# Mutating a minibinder against an actinomycete nitroreductase

The target is a nitroreductase from Actinomycetota, and the binder is a helical miniprotein of 67 residues.

Target sequence: MANSAPSGANSWNAGVIREFRANGGRVGGALADATIILLHQIGARSGIERITPVGCFPQGDGRFAIIASNGGSPRHPDWYYNLKAHPRITIELGTETFTVVAEEVDDDARAELLSKAIAERPEIAGFQARVTRKIPILMLTRQD

Starting binder: SEKAALYELAFKLQESDLSEDEIERAIESFAKEYGIPISEVKKALAKYYAIYGGGPKPSLKKVLERR

The target's site includes a helix bearing Trp12, Val16 and Glu19, a loop from Val27 to Ala34, and strand residues Ile36, Pro53 and Gly55. It extends to the loop around Asn70 and the stretch from Arg121 to Arg130. The binder meets it with helices 1, 3 and 4, placing its Ile51 and Tyr52 against target Leu31.

The structures here are computed rather than measured, so every effect on binding is a prediction. Each variant mutates the binder from the reference, meaning the best design so far.

## Lys3→Tyr

Binder Lys3, in helix 1, only grazes target Ala30. With tyrosine there, the design ranks lower than the starting binder, which remains the reference. The variant has no reliable pose, and so faint an original contact does not explain the loss.

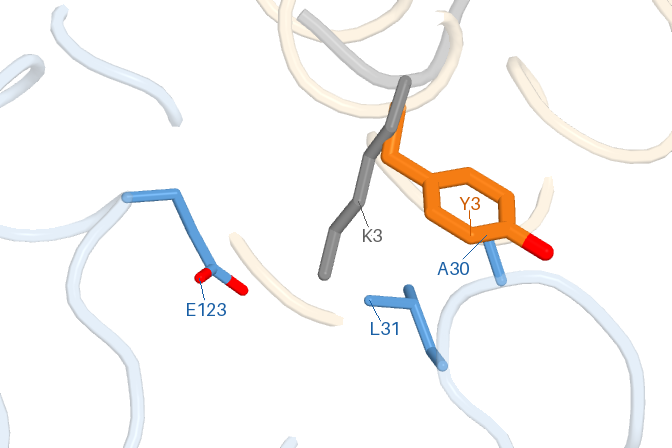
Lys3→Tyr near target Ala30, Leu31 and Glu123, with the old side chain gray, the new one orange and target residues blue. Throughout, dashed lines are the polar contacts of just the one model drawn; a bond that most other predictions lack is treated as absent in the text.

## Tyr7→Phe and Ala46→Ile

Tyr7 in helix 1 rests on target Leu31 and Glu123, while Ala46 in helix 3 hardly reaches target Trp12. The modelled interface improves, and both mutations are carried forward. Phe7 keeps the same partners without the hydroxyl, and Ile46 now lies against the tryptophan. Extra nonpolar contact with the indole is a plausible reason, though neither mutation is tested alone.

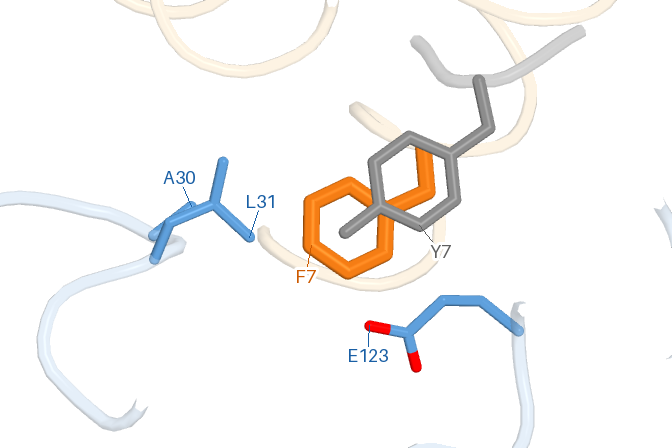
Tyr7→Phe beside target Ala30, Leu31 and Glu123.

## Phe11→Tyr, Tyr49→Arg and Ala50→Lys

Binder Phe11 leans on target Arg130, Tyr49 brushes target Trp12, and Ala50 sits against target Trp12 and Pro53. The calculation strongly disfavors this variant, and it is dropped. No dependable pose emerges. A long, charged lysine may fit poorly in the alanine's nonpolar niche, but the other mutations could contribute.

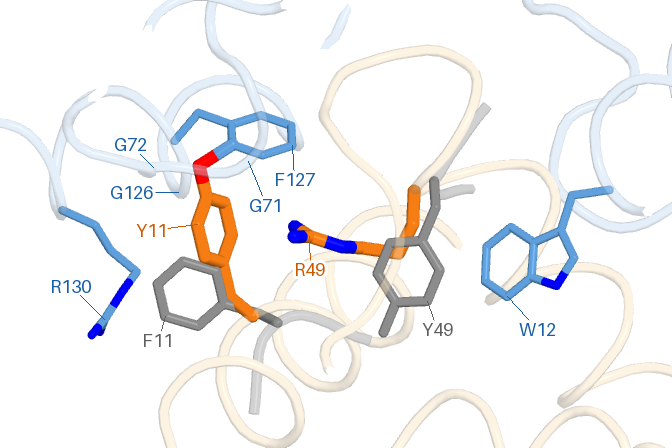
Phe11→Tyr and Tyr49→Arg with target Trp12, Phe127 and Arg130.

## Lys47→Arg, Tyr49→Asn and Gly54→Tyr

Binder Lys47 forms a salt bridge with target Glu19, touches target Val27 and hydrogen-bonds to the target's Gly28 backbone. Tyr49 skims target Trp12, and the backbone of loop residue Gly54 bonds to target Asn70. The variant ranks lower, so the reference stands. Its placement is uncertain; one possibility is that the binder loop needs glycine's conformational freedom.

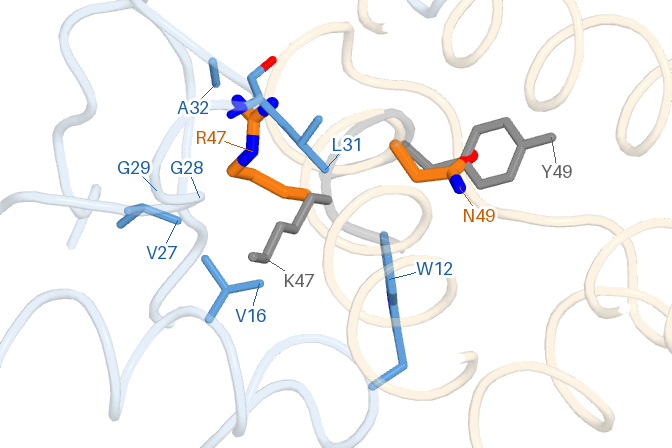
Lys47→Arg and Tyr49→Asn with target Trp12, Val16, Val27 and Gly28.

## Phe11→Asn and Glu65→Leu

In the reference, Phe11 contacts target Arg130, and Glu65 in helix 4 just reaches target Trp12. The ranking is essentially unchanged, and neither mutation is kept. Asn11 still meets the arginine, Leu65 settles on the tryptophan, and binder Tyr52 gains a hydrogen bond to target Arg121. Either both positions are tolerant or their effects cancel.

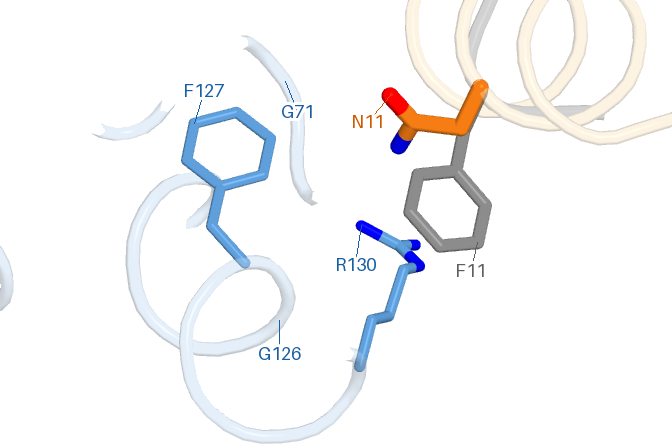
Phe11→Asn near target Gly126, Phe127 and Arg130.

## Phe7→Tyr, Phe11→Arg and Glu15→Arg

Along helix 1, Phe7 lies on target Leu31 and Glu123, Phe11 meets target Arg130, and Glu15 grazes target Ser73. This combination ranks far lower and is discarded. It cannot be placed with confidence, but two new arginines near target Arg130 could well be repelled.

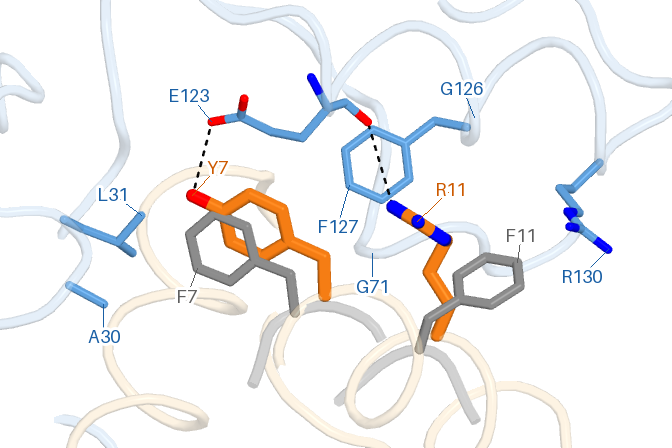
Phe7→Tyr and Phe11→Arg with target Leu31, Glu123, Phe127 and Arg130.

## Lys47→Arg, Ala50→Val and Gly55→Pro

Binder Lys47 pairs with target Glu19, Ala50 contacts target Trp12 and Pro53, and the binder's loop residue Gly55 lightly touches that tryptophan. The calculation favors the variant, making it the reference.

Arg47 preserves the salt bridge and lies along target Val27 and Gly28. Val50 keeps the alanine's partners and adds target Asn13 and Val16, while Pro55 merely brushes target Asn70. Binder Tyr52 trades hydrogen bonds to target Ser69, Asn70 and Glu123 for one to target Arg121. Fuller packing by valine and a stiffer loop may both help, although their contributions cannot be separated.

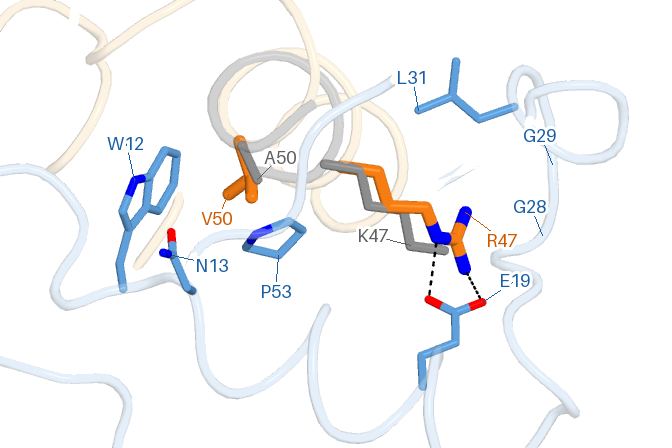
Lys47→Arg and Ala50→Val among target Trp12, Asn13, Glu19 and Pro53.

## Gln14→Met and Glu65→Asp

Gln14 in helix 1 has no lasting target contact, and Glu65 now rests on target Trp12. The pair ranks higher and joins the reference. Met14 also lacks a steady partner, but Asp65 hydrogen-bonds to the tryptophan, and binder Lys61 gains contact with target Gly8. The shorter acid may seat helix 4 better, though an indirect effect of methionine is possible.

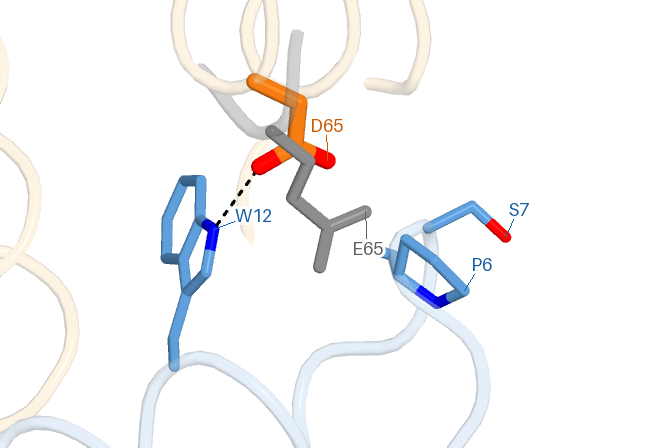
Glu65→Asp beside target Pro6, Ser7 and Trp12.

## Leu6→Glu and Asp65→Ile

Leu6 in helix 1 scarcely meets target Ala30, and Asp65 holds its hydrogen bond to target Trp12. The calculation shows no real preference, so the reference is retained. Glu6 stays marginal, and Ile65 replaces the bond with nonpolar contact, suggesting that this hydrogen bond is dispensable.

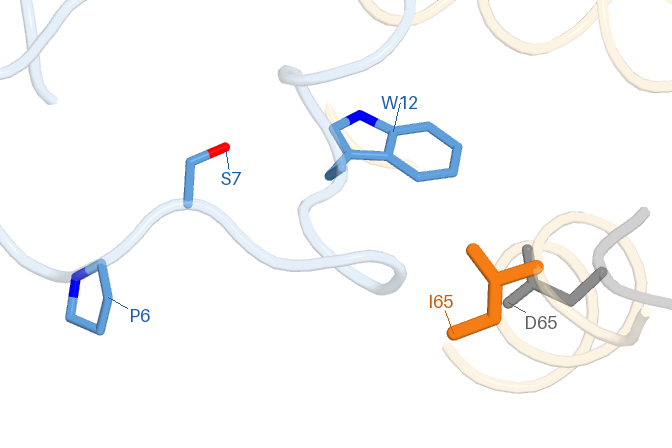
Asp65→Ile beside target Pro6, Ser7 and Trp12.

## Tyr49→Phe and Ser59→Ala

Binder Tyr49 by now lies against target Trp12, whereas Ser59 in helix 4 has no regular target partner. The modelled interface deteriorates, and both mutations are dropped. Phe49 still contacts the tryptophan and Ala59 stays out of the interface, while binder Ile51 loses target Pro53. These small changes do not clearly explain the result.

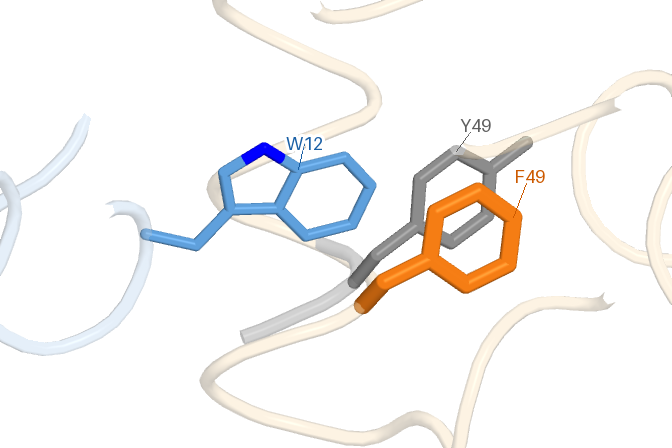
Tyr49→Phe next to target Trp12.

## Ile46→Met and Val50→His

Both binder residues sit against target Trp12, and Val50 also contacts target Asn13, Val16 and Pro53. The variant falls far below the reference and yields no trustworthy pose. Histidine may be too large and polar for a space that accepts alanine and valine. That would fit the earlier Lys50 variant, though neither isolates this position.

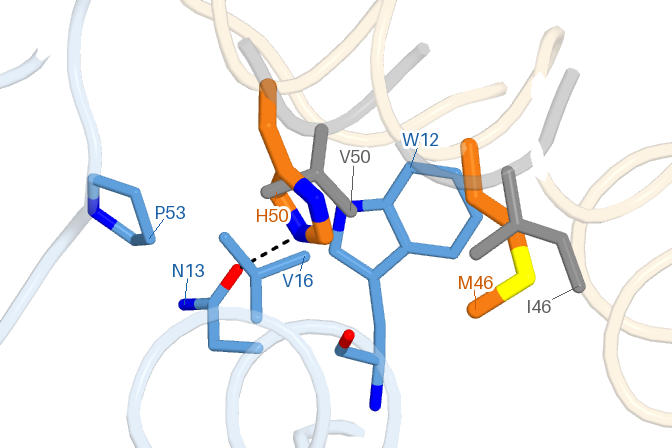
Val50→His and Ile46→Met with target Trp12, Asn13, Val16 and Pro53.

## Leu60→Val and Lys61→Arg

In helix 4, Leu60 makes no persistent target contact, while Lys61 runs along target Ser7, Gly8 and Trp12. The pair is strongly disfavored and set aside. Arg61 retains only the tryptophan, and contacts shift as far away as helix 1. Val60 remains off the interface, but its branched side chain might disturb the binder's own helix packing.

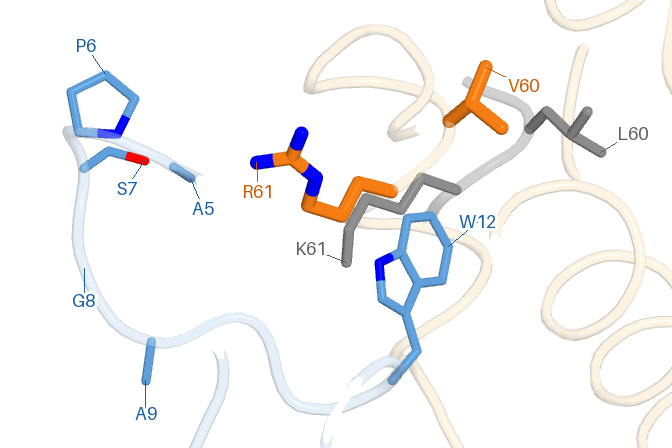
Lys61→Arg and Leu60→Val with target Ser7, Gly8 and Trp12.

## Lys3→Gln and Lys61→Ala

In this reference, Lys3 touches target Ala30 and forms a salt bridge with target Asp33; Lys61 spans target Ser7, Gly8 and Trp12. The variant ranks lower, so both lysines stay. Gln3 hydrogen-bonds to the target's Ala30 backbone but gives up the salt bridge, and Ala61 hardly reaches the tryptophan. Either loss could account for the decline.

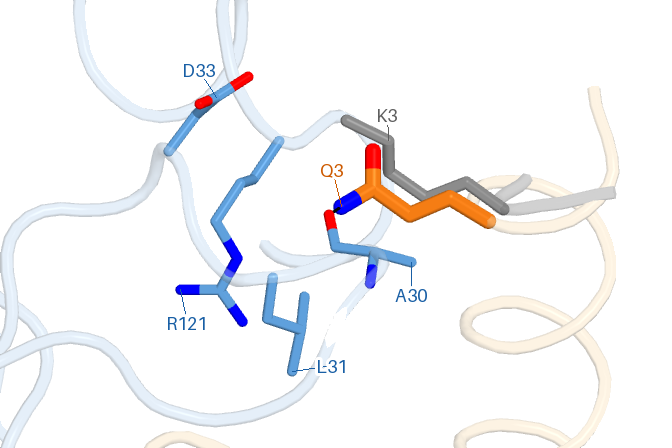
Lys3→Gln near target Ala30, Leu31 and Asp33.

## Leu64→Lys and Asp65→Glu

Binder Leu64 lies on target Trp12, to which Asp65 hydrogen-bonds. This variant ranks far lower and is not kept. No convincing pose is found. Since earlier references carry Glu65, suspicion falls more on placing a charge where leucine covers the indole, though undoing the aspartate may also cost something.

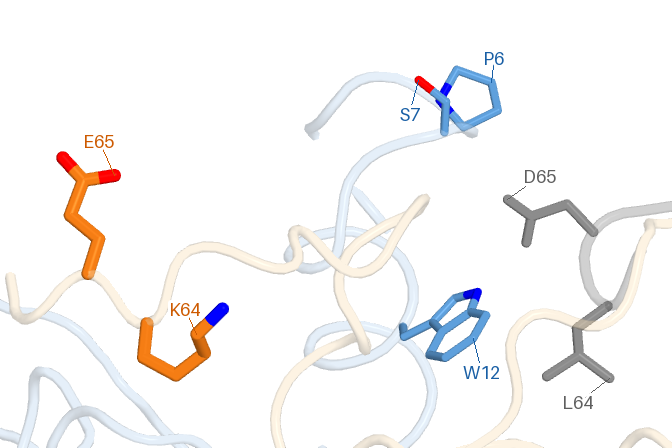
Asp65→Glu and Leu64→Lys laid onto the reference pose, near target Pro6, Ser7 and Trp12.

## Gly53→Arg

Binder Gly53, just after helix 3, makes glancing contact with target Asn70 and Gly71. The calculation disfavors arginine, so glycine stays. Arg53 does hydrogen-bond to the target's Gly71 backbone, while binder Phe11 loses target Gly126. The new bonds may come at the price of strain in a turn better suited to glycine.

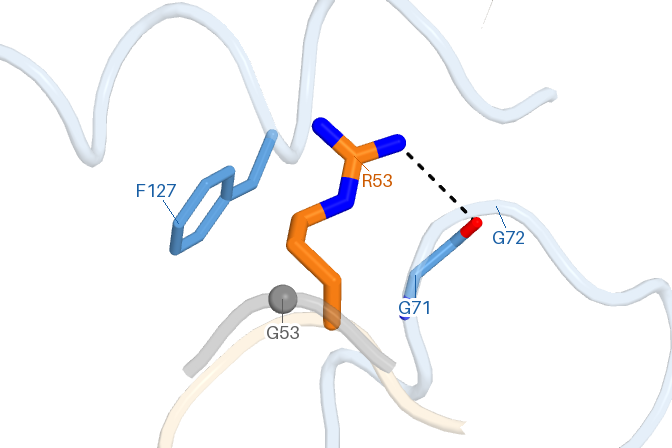
Gly53→Arg with target Gly71, Gly72 and Phe127.

## Glu15→Gln, Tyr48→Ser and Lys61→Leu

Binder Glu15 now forms a salt bridge with target Arg130, Tyr48 leans on target Phe127, and Lys61 contacts target Ser7, Gly8 and Trp12. The modelled interface deteriorates sharply, and the reference holds. Gln15 bonds instead to the target's Gly72 backbone, Ser48 only grazes target Leu31, and Leu61 loses target Ser7. Removing a charge pair and an aromatic contact together is a likely cause.

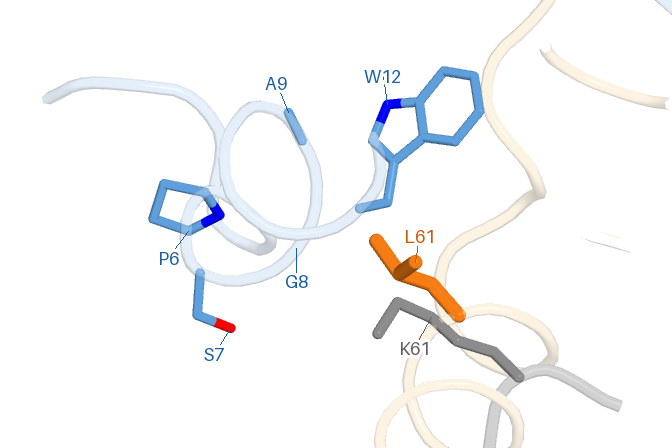
Lys61→Leu beside target Ser7, Gly8 and Trp12.

## Ala44→Asp

Ala44 in helix 3 has no consistent contact with the target. With aspartate there, the design ranks far higher and becomes the reference. Asp44 nestles against target Gly29 and Ala30 and hydrogen-bonds to the latter's backbone. Helix 1 adjusts too, with Leu6, Phe7 and Phe11 gaining target Ala30, Arg121 and Glu123, respectively. The gain belongs to this one mutation, probably because a short carboxylate can accept a bond from a backbone amide and so anchor the target loop.

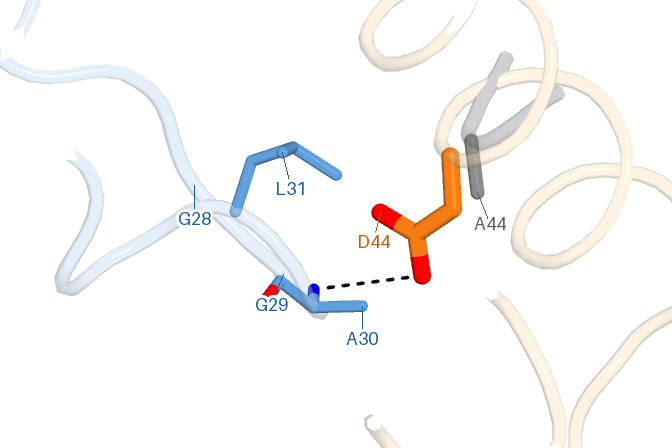
Ala44→Asp against target Gly28, Gly29, Ala30 and Leu31.

## The resulting design

The Ala44→Asp variant is the best overall, ranking far above the start with a confidently predicted interface. It also carries Tyr7→Phe, Gln14→Met, Ala46→Ile, Lys47→Arg, Ala50→Val, Gly55→Pro and Glu65→Asp.

Final binder: SEKAALFELAFKLMESDLSEDEIERAIESFAKEYGIPISEVKKDLIRYYVIYGGPPKPSLKKVLDRR

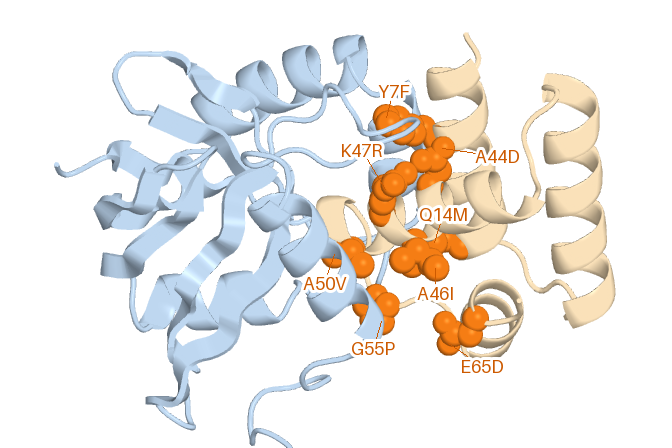
The final complex, with the target pale blue, the binder pale orange and side chains that differ from the start as orange spheres.

## What this target wants from a binder

The predictions favor a binder whose helix 3 carries the interface. The clearest preference is for aspartate at 44, bonded to the target's Ala30 backbone. The favored helix also has a basic residue at 47 for target Glu19, tyrosine at 48 against target Phe127, and a compact nonpolar residue at 50. Binder Ile51 and Tyr52 cover target Leu31, though neither is tested by mutation.

Target Trp12 is best surrounded, here by binder Ile46, Tyr49, Val50, Pro56, Lys61 and Leu64, with position 65 apparently accepting either an acid or an aliphatic side chain. On helix 1, the favored design sets Phe7 on target Leu31 and pairs Lys3 and Glu15 with target Asp33 and Arg130, respectively.

The calculation disfavors arginine in place of binder Gly53. Less certainly, because the evidence comes from combined mutations, it argues against large polar residues at 50, a charge at 64, a small residue at 48, replacing Tyr49 or Lys61, and adding positive charge opposite target Arg130.